# Reshaping a minibinder against a bacterial conserved domain protein

The surface covered by this 66-residue minibinder ran across several strands of its target, a bacterial conserved domain protein, and onto the C-terminal loop. It offered aromatic rings, basic side chains and exposed backbone. All structures and binding outcomes here came from computation, and none was measured in an assay.

Target sequence: MQLRYPIDLTIEEYNEQKAWEHAELDHCPFHPEGGCDLARHGTYPRKFPEYCLVPRWYCPSAHKTISLLPDFLASRFPEL

Starting binder: SNPYPGVDPRLIRLAVEALRERARDNPRLDDLDAVEDYYRRQGVTAAIGEVDDALYIAQHLLARES

Predicted structure:
Amino acid sequence: MQLRYPIDLTIEEYNEQKAWEHAELDHCPFHPEGGCDLARHGTYPRKFPEYCLVPRWYCPSAHKTISLLPDFLASRFPEL
Amino acid sequence: SNPYPGVDPRLIRLAVEALRERARDNPRLDDLDAVEDYYRRQGVTAAIGEVDDALYIAQHLLARES
């Protein structure tokens, strides 16, 4: 599952600051009230359009990973 | 030449198919989950970053078809 990481950094600033280390996921999307053991689950690399790391979490109760996709990596198609 | 260097064209094609299937059959399903599930059903193994790269391109291509 992918959610948006609402940041206003360029990809260069994101990489320089290692902004994936500062990302927070306040609520599990499967347990919005809390009460699950949502935990950080590392990062994965995106290579296109440019290299960067994407932070992810794991929800044991749902058996699902959640990624916080920075706004500059999200597909921007106004016609969609 | 390949306009998407470093991304396997097969992964892109299958991601387009997965997103079309999702839109038709299960439009509430998350796009990344749909593509991962489709790859699994096709017997394709890819790291999550490769799936996400292909998904991004597939979303762009589908937007141009409308």
């Amino acid at each position: 599952m992918q959610l948006r990481y609402p940041i206003d950094l360029t990809i260069e600033e994101y990489n320089e600051q290692k902004a994936w280390e500062h990302a927070e996921l306040d609520h599990c999307p499967f347990h919005p009230e809390g009460g699950c053991d949502l935990a950080r689950h590392g990062t994965y690399p995106r290579k296109f359009p440019e290299y960067c790391l994407v932070p992810r979490w794991y929800c044991p109760s749902a058996h699902k990973t959640i990624s916080l996709l920075p706004d500059f990596l999200a597909s921007r198609f106004p016609e969609l | 030449s390949n306009p998407y260097p470093g991304v396997d064209p097969r992964l892109i094609r299958l991601a387009v198919e997965a997103l079309r299937e999702r839109a038709r059959d299960n439009p509430r399903l998350d796009d990344l989950d749909a593509v991962e599930d489709y790859y699994r059903r096709q017997g394709v193994t890819a790291a999550i970053g490769e799936v996400d790269d292909a998904l991004y391109i597939a979303q762009h291509l589908l937007a141009r078809e409308s």

The binder's third helix supplied most of the starting interface. Each mutant was built on and compared with the baseline, the best design up to that point.

## Y4L/L32H

Binder Y4, in a loop, lay against target F48, and L32, in helix 2, against target Q2. Edited this way, the binder was predicted to bind far less strongly. No reliable pose emerged, so the cost could not be traced to either substitution.

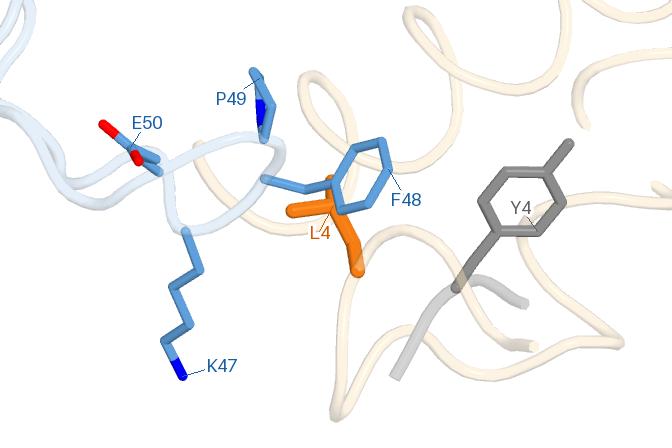
Y4L overlaid on the baseline pose near target F48 and P49, with the old side chain gray, the new one orange and target residues blue. In every panel, a dashed line is a polar contact in that particular model; the text follows the consensus of the predictions, so the two can differ.

## L32Y/T45K

Binder L32 touched target Q2, while the binder's loop residue T45 had no lasting partner. The computed call for this pair was that binding was about flat. Y32 still met target Q2 and K45 stayed free, suggesting room for a ring at position 32. Neither was kept.

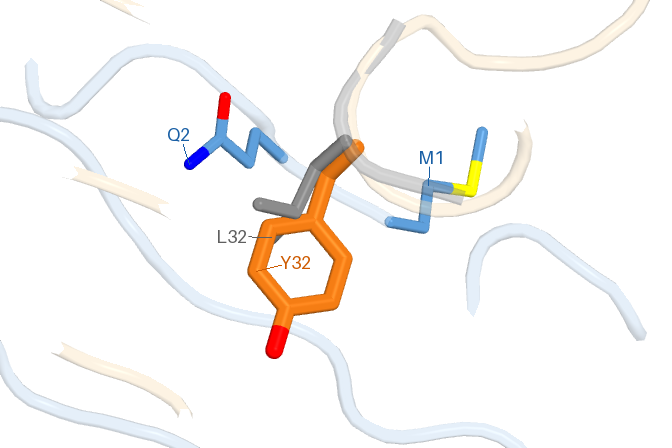
L32Y beside target M1 and Q2.

## I48P/Q59E

In helix 3, binder I48 rested on target Y44, and Q59 on target S75 and F77. The modelled effect was unfavorable, and the binder's placement became uncertain. Proline can disturb a helix and glutamate adds a charge, so either might have contributed.

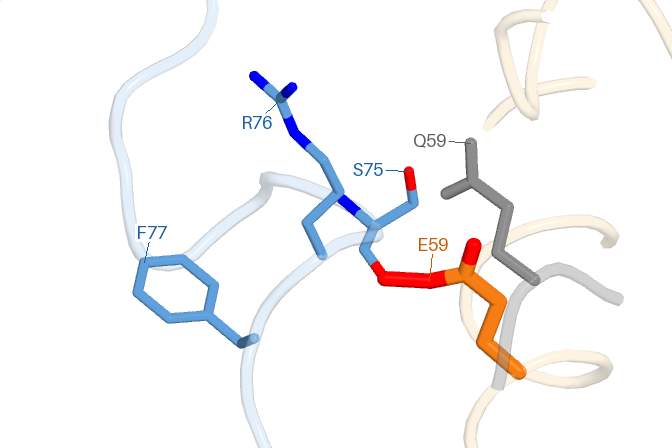
Q59E near target S75, R76 and F77.

## I48E/D52H/I57Y

Binder I48 and I57 touched target Y44 and F48, respectively. Between them, D52 hydrogen-bonded to target Q2 and Y44 and formed a salt bridge with target R46. Predicted binding suffered badly, with no dependable pose. Histidine may have broken the aspartate's network, though the other substitutions could share the blame.

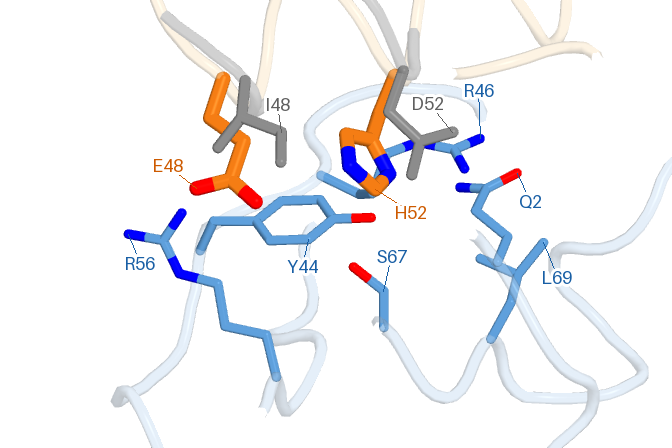
D52H and I48E overlaid on the baseline pose near target Q2, Y44, R46 and R56.

## Y56F/Q59F/A63T

Binder Y56 nestled among target R46, P49, L73, A74 and S75; binder Q59 and A63 both reached target F77. The prediction classed this mutant as affinity-lowering. Its pose was unresolved, leaving no contacts to explain the loss.

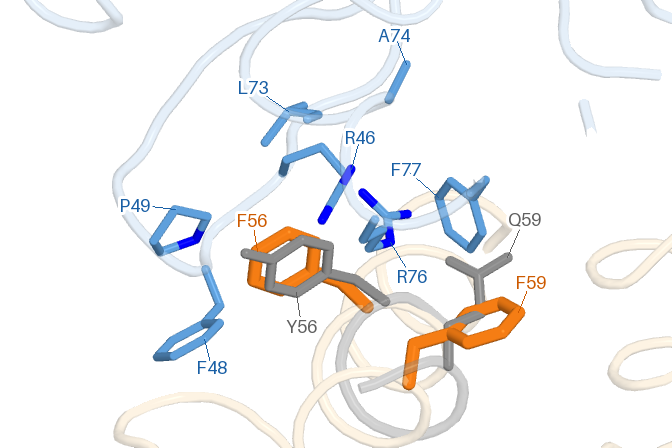
Y56F and Q59F among target R46, P49, L73 and F77.

## D33M/Y56S/H60Y

Binder D33 hydrogen-bonded to the backbone of target M1, Y56 covered the patch around target P49, and H60 touched target F77. In sum, the computed change was roughly neutral, and the baseline stayed. M33 lay against target M1 and K64, S56 hydrogen-bonded to target R46, and Y60 retained target F77. New contacts may have offset the lost ring.

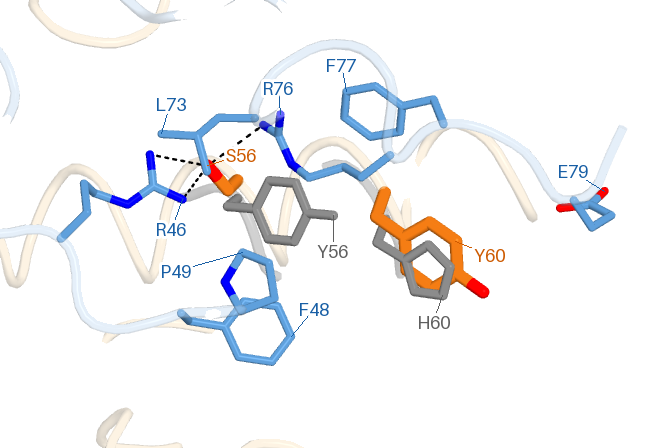
Y56S and H60Y with target R46, P49 and F77.

## L32Y/I48D

Binder L32 contacted target Q2, and I48 leaned on target Y44. With these substitutions, the binder was expected to bind more strongly, and both entered the baseline. Each position kept its partner, while D48 added a salt bridge to target R56. Since L32Y had changed little alongside T45K, this pairing of opposite charges was the likelier source of the gain.

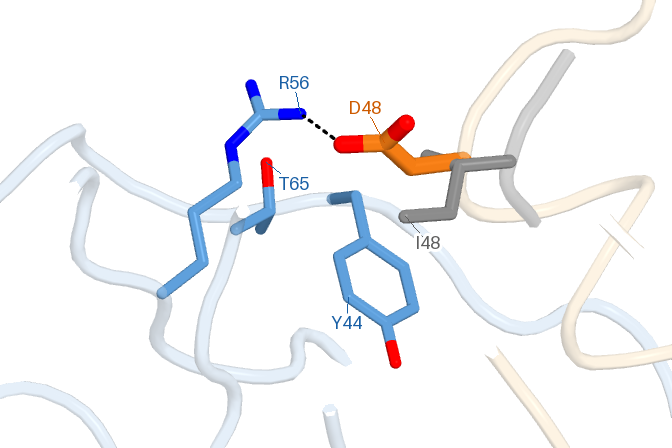
I48D beside target Y44, R56 and T65.

## D30L/D53E

Binder D30 touched target M1 and hydrogen-bonded to the backbone of target Q2. Binder D53 paired with target R46 and bonded to the backbone of target K47 and F48. The call was that predicted binding fell sharply.

L30 only grazed target Q2, and E53 lost the salt bridge and the bond to target F48. Leucine's side chain cannot hydrogen-bond, and glutamate, despite keeping the charge, was perhaps too long.

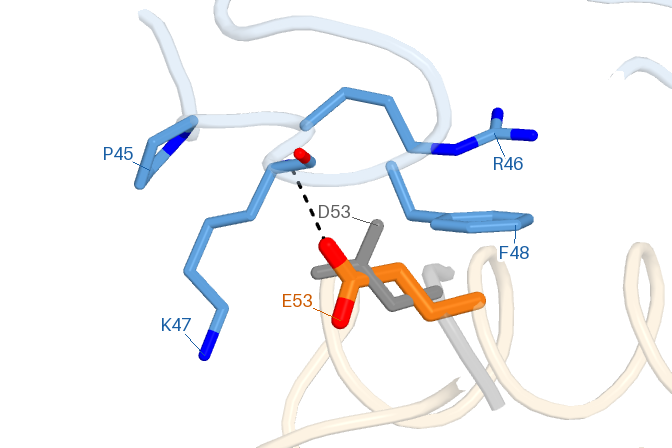
D53E against target R46, K47 and F48.

## Y4F/D48Q/A63Y

Binder Y4 touched target F48 and L80, D48 paired with target R56, and A63 met target F77. The combination was modelled as unfavorable. F4 kept only target F48, Y63 brushed target R76, and Q48 hydrogen-bonded to target R56 and T65. Those neutral bonds may not have repaid the lost salt bridge.

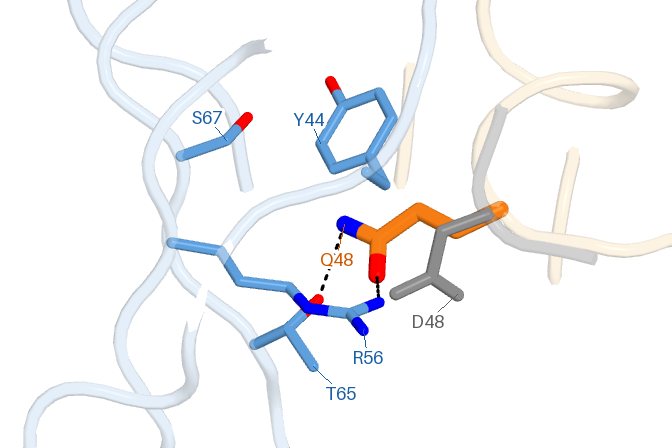
D48Q near target Y44, R56 and T65.

## V7A/D52N

Binder V7 skimmed target F48, whereas D52 linked target Q2, Y44 and R46. Here computed binding suffered heavily, and the binder could not be placed reliably. Losing the charge facing target R46 was a plausible cause, although D52N was not tested alone.

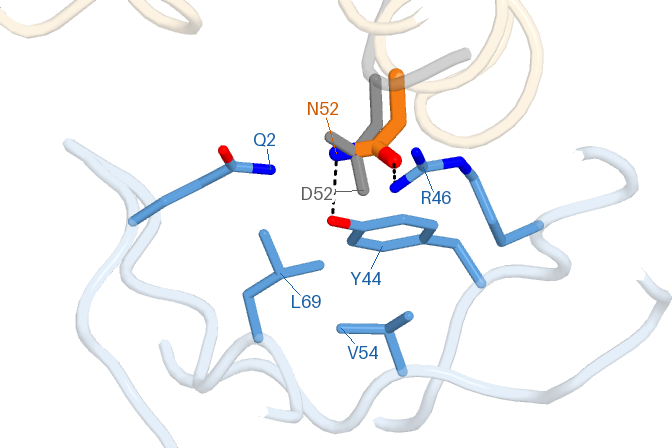
D52N among target Q2, Y44 and R46.

## D48R/R64Y

Binder D48 engaged target Y44 and R56, and binder R64 scarcely reached target L80. This mutant was predicted to be strongly affinity-lowering. R48 hydrogen-bonded to target S67 and the target's M1 backbone, and Y64 grazed target P78. The salt bridge was gone, however, and binder D53 and Y56 lost packing against target R46. A positive charge probably suited this basic surface poorly.

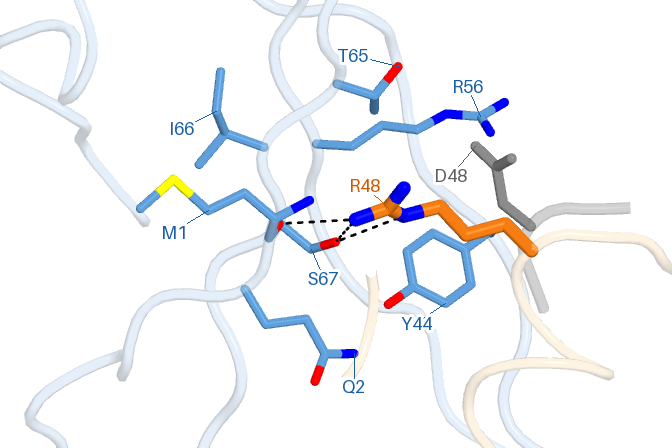
D48R with target M1, Y44, R56 and S67.

## D48N/L55T/I57K

Along helix 3, binder D48 paired with target R56, L55 lightly touched target Q2, and I57 sat against target F48. The computed result was a major setback, without a trustworthy pose. Removing an acid and adding a lysine may both have hurt near the target's arginines.

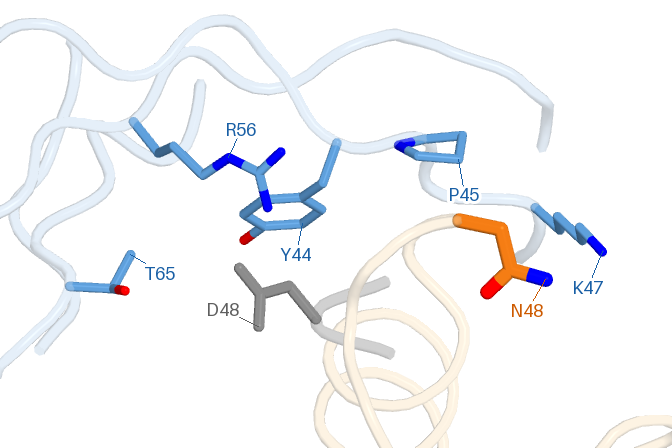
D48N overlaid on the baseline pose near target Y44, R56 and T65.

## D48Y/D52N/Y56D

Binder D48 and D52 formed salt bridges with target R56 and R46, respectively, while Y56 covered target R46, F48, P49 and L73. So edited, the binder was predicted to bind about as strongly, and the baseline was retained.

The pose shifted, and binder D30 and Y32 lost contacts with the target's N-terminus. Y48 lay on target Y44, R56 and T65, and N52 made only glancing contacts. D56 formed salt bridges with target R46 and R76, perhaps compensating for the acids removed.

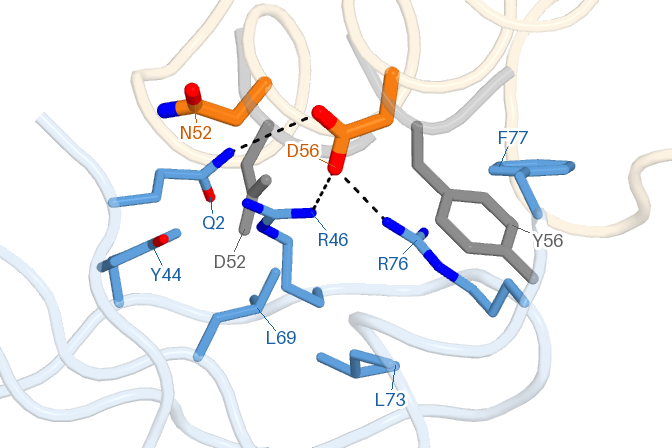
Y56D and D52N among target Q2, Y44, R46 and R76.

## Y4A/Y32E/Y56F

These binder tyrosines touched separate spots: Y4 met target F48 and L80, Y32 met target Q2, and Y56 covered the patch around target P49. The call for this trio was that modelled binding was far down. With no settled pose, the cause remained unclear.

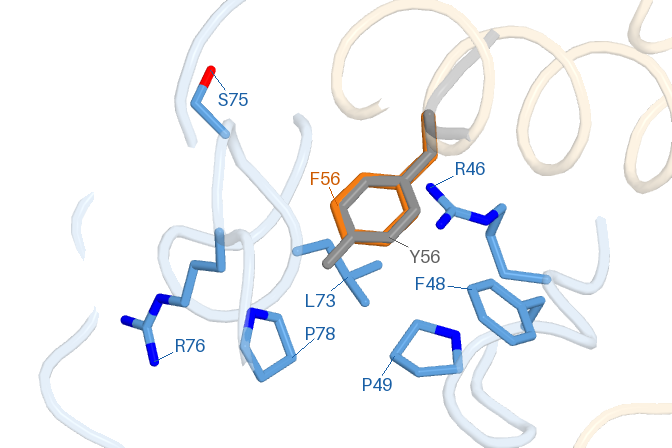
Y56F overlaid on the baseline pose near target R46, F48, P49 and L73.

## D30E/D33N

Binder D30 and D33 hydrogen-bonded to the target backbone at Q2 and M1, respectively, and D33 also touched target K64. The predicted effect was highly unfavorable, and no convincing pose formed. Because an earlier mutant had tolerated D33M, the extra length at position 30 was a reasonable, though unproven, suspect.

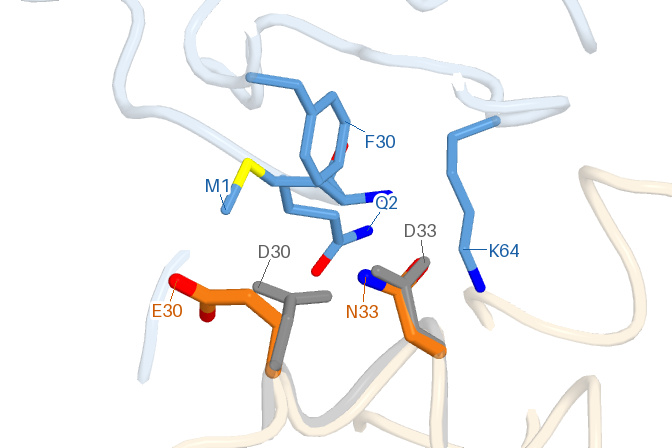
D33N and D30E overlaid on the baseline pose near target M1, Q2 and K64.

## P5M/Y39I/Y56F

Binder P5 and Y39 had no persistent target contact, while Y56 lay against target R46, F48, P49 and L73. Predicted binding improved, and all three substitutions were carried forward.

F56 kept those partners without the hydroxyl, M5 brushed target F48, and I39 stayed off the interface. Elsewhere, binder D37 gained a salt bridge with target K64, which may have helped. Y56F had also appeared in two losing mutants, and no single substitution could be credited.

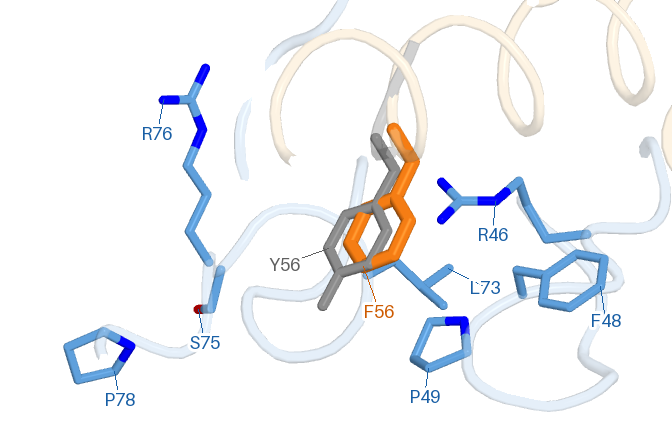
Y56F against target R46, F48, P49 and L73.

## Y4N/D31G

By now binder Y4 only grazed target F48, and D31, in helix 2, had no regular partner. The prediction marked this mutant as strongly affinity-enhancing, and it became the baseline.

Neither new residue held a target contact, so local chemistry did not explain the gain. Instead, binder L19 reached target L80, R22 hydrogen-bonded to the backbone of target E79, and Q59 bonded to target S75, while F56 left target L73 and H60 left target L80. The substitutions may have indirectly changed how the binder received the target's tail.

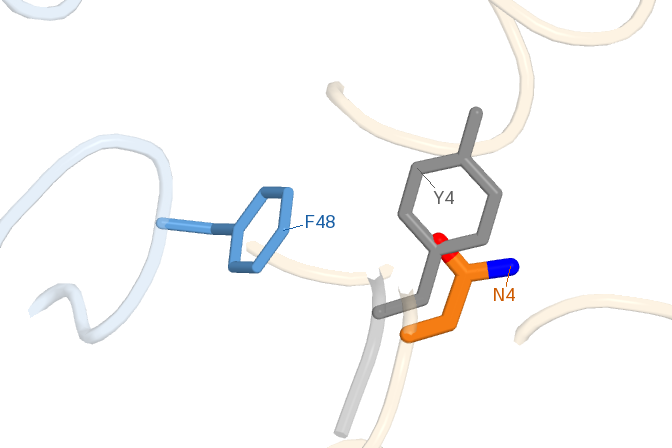
Y4N near target F48.

## Y32W/F56N

Binder Y32 rested on target Q2, and F56 on target R46, F48, P49, A74 and S75. The modelled outcome amounted to a large setback. W32 added target T65, but N56 touched only target R46 and F77. The links from binder L19 to target L80, R22 to target E79 and D33 to target K64 disappeared. Earlier mutants had tolerated small polar residues at position 56, so the missing ring may have mattered only in this setting, or the bulkier tryptophan may have contributed.

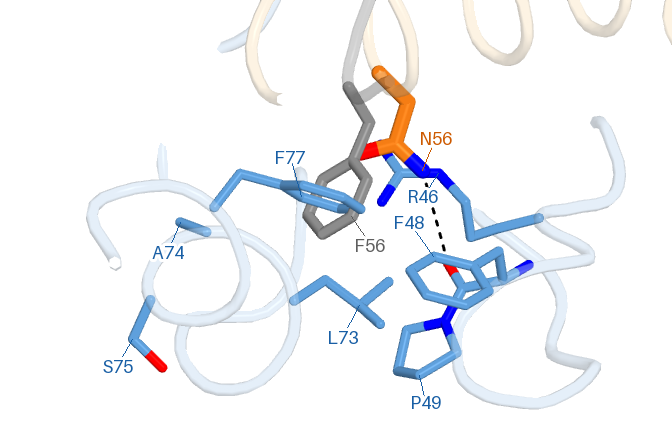
F56N among target R46, F48, P49 and F77.

## The resulting design and the target's preferences

The best design carried Y4N/P5M/D31G/L32Y/Y39I/I48D/Y56F and was predicted to bind far more strongly than the starting binder.

Final binder: SNPNMGVDPRLIRLAVEALRERARDNPRLDGYDAVEDYIRRQGVTAADGEVDDALFIAQHLLARES

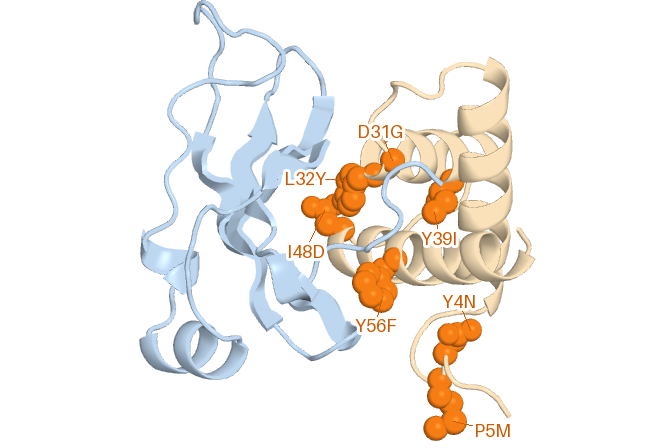
The final complex, with the target pale blue, the binder pale orange and side chains that differ from the start as orange spheres.

The predictions favored short acidic side chains on binder helix 3: D48 facing target R56, D52 linking target Q2, Y44 and R46, and D53 holding target R46 and the adjacent backbone. Beside them, hydrophobic F56 and I57 covered target F48, while binder Q59, H60 and A63 met target F77. At the edges, binder D30, Y32 and D33 held the target's N-terminus, acids on helix 2 paired with target K64, and binder L19 and R22 caught the target's tail. Binder position 4 needed no aromatic ring.

The predictions generally disfavored mutants that lengthened binder D30 or D53, put positive charge at binder position 48 or 57, or removed the charge of D48 or D52 without supplying an acid nearby. Because substitutions always came in groups, these preferences remained inferences about combinations.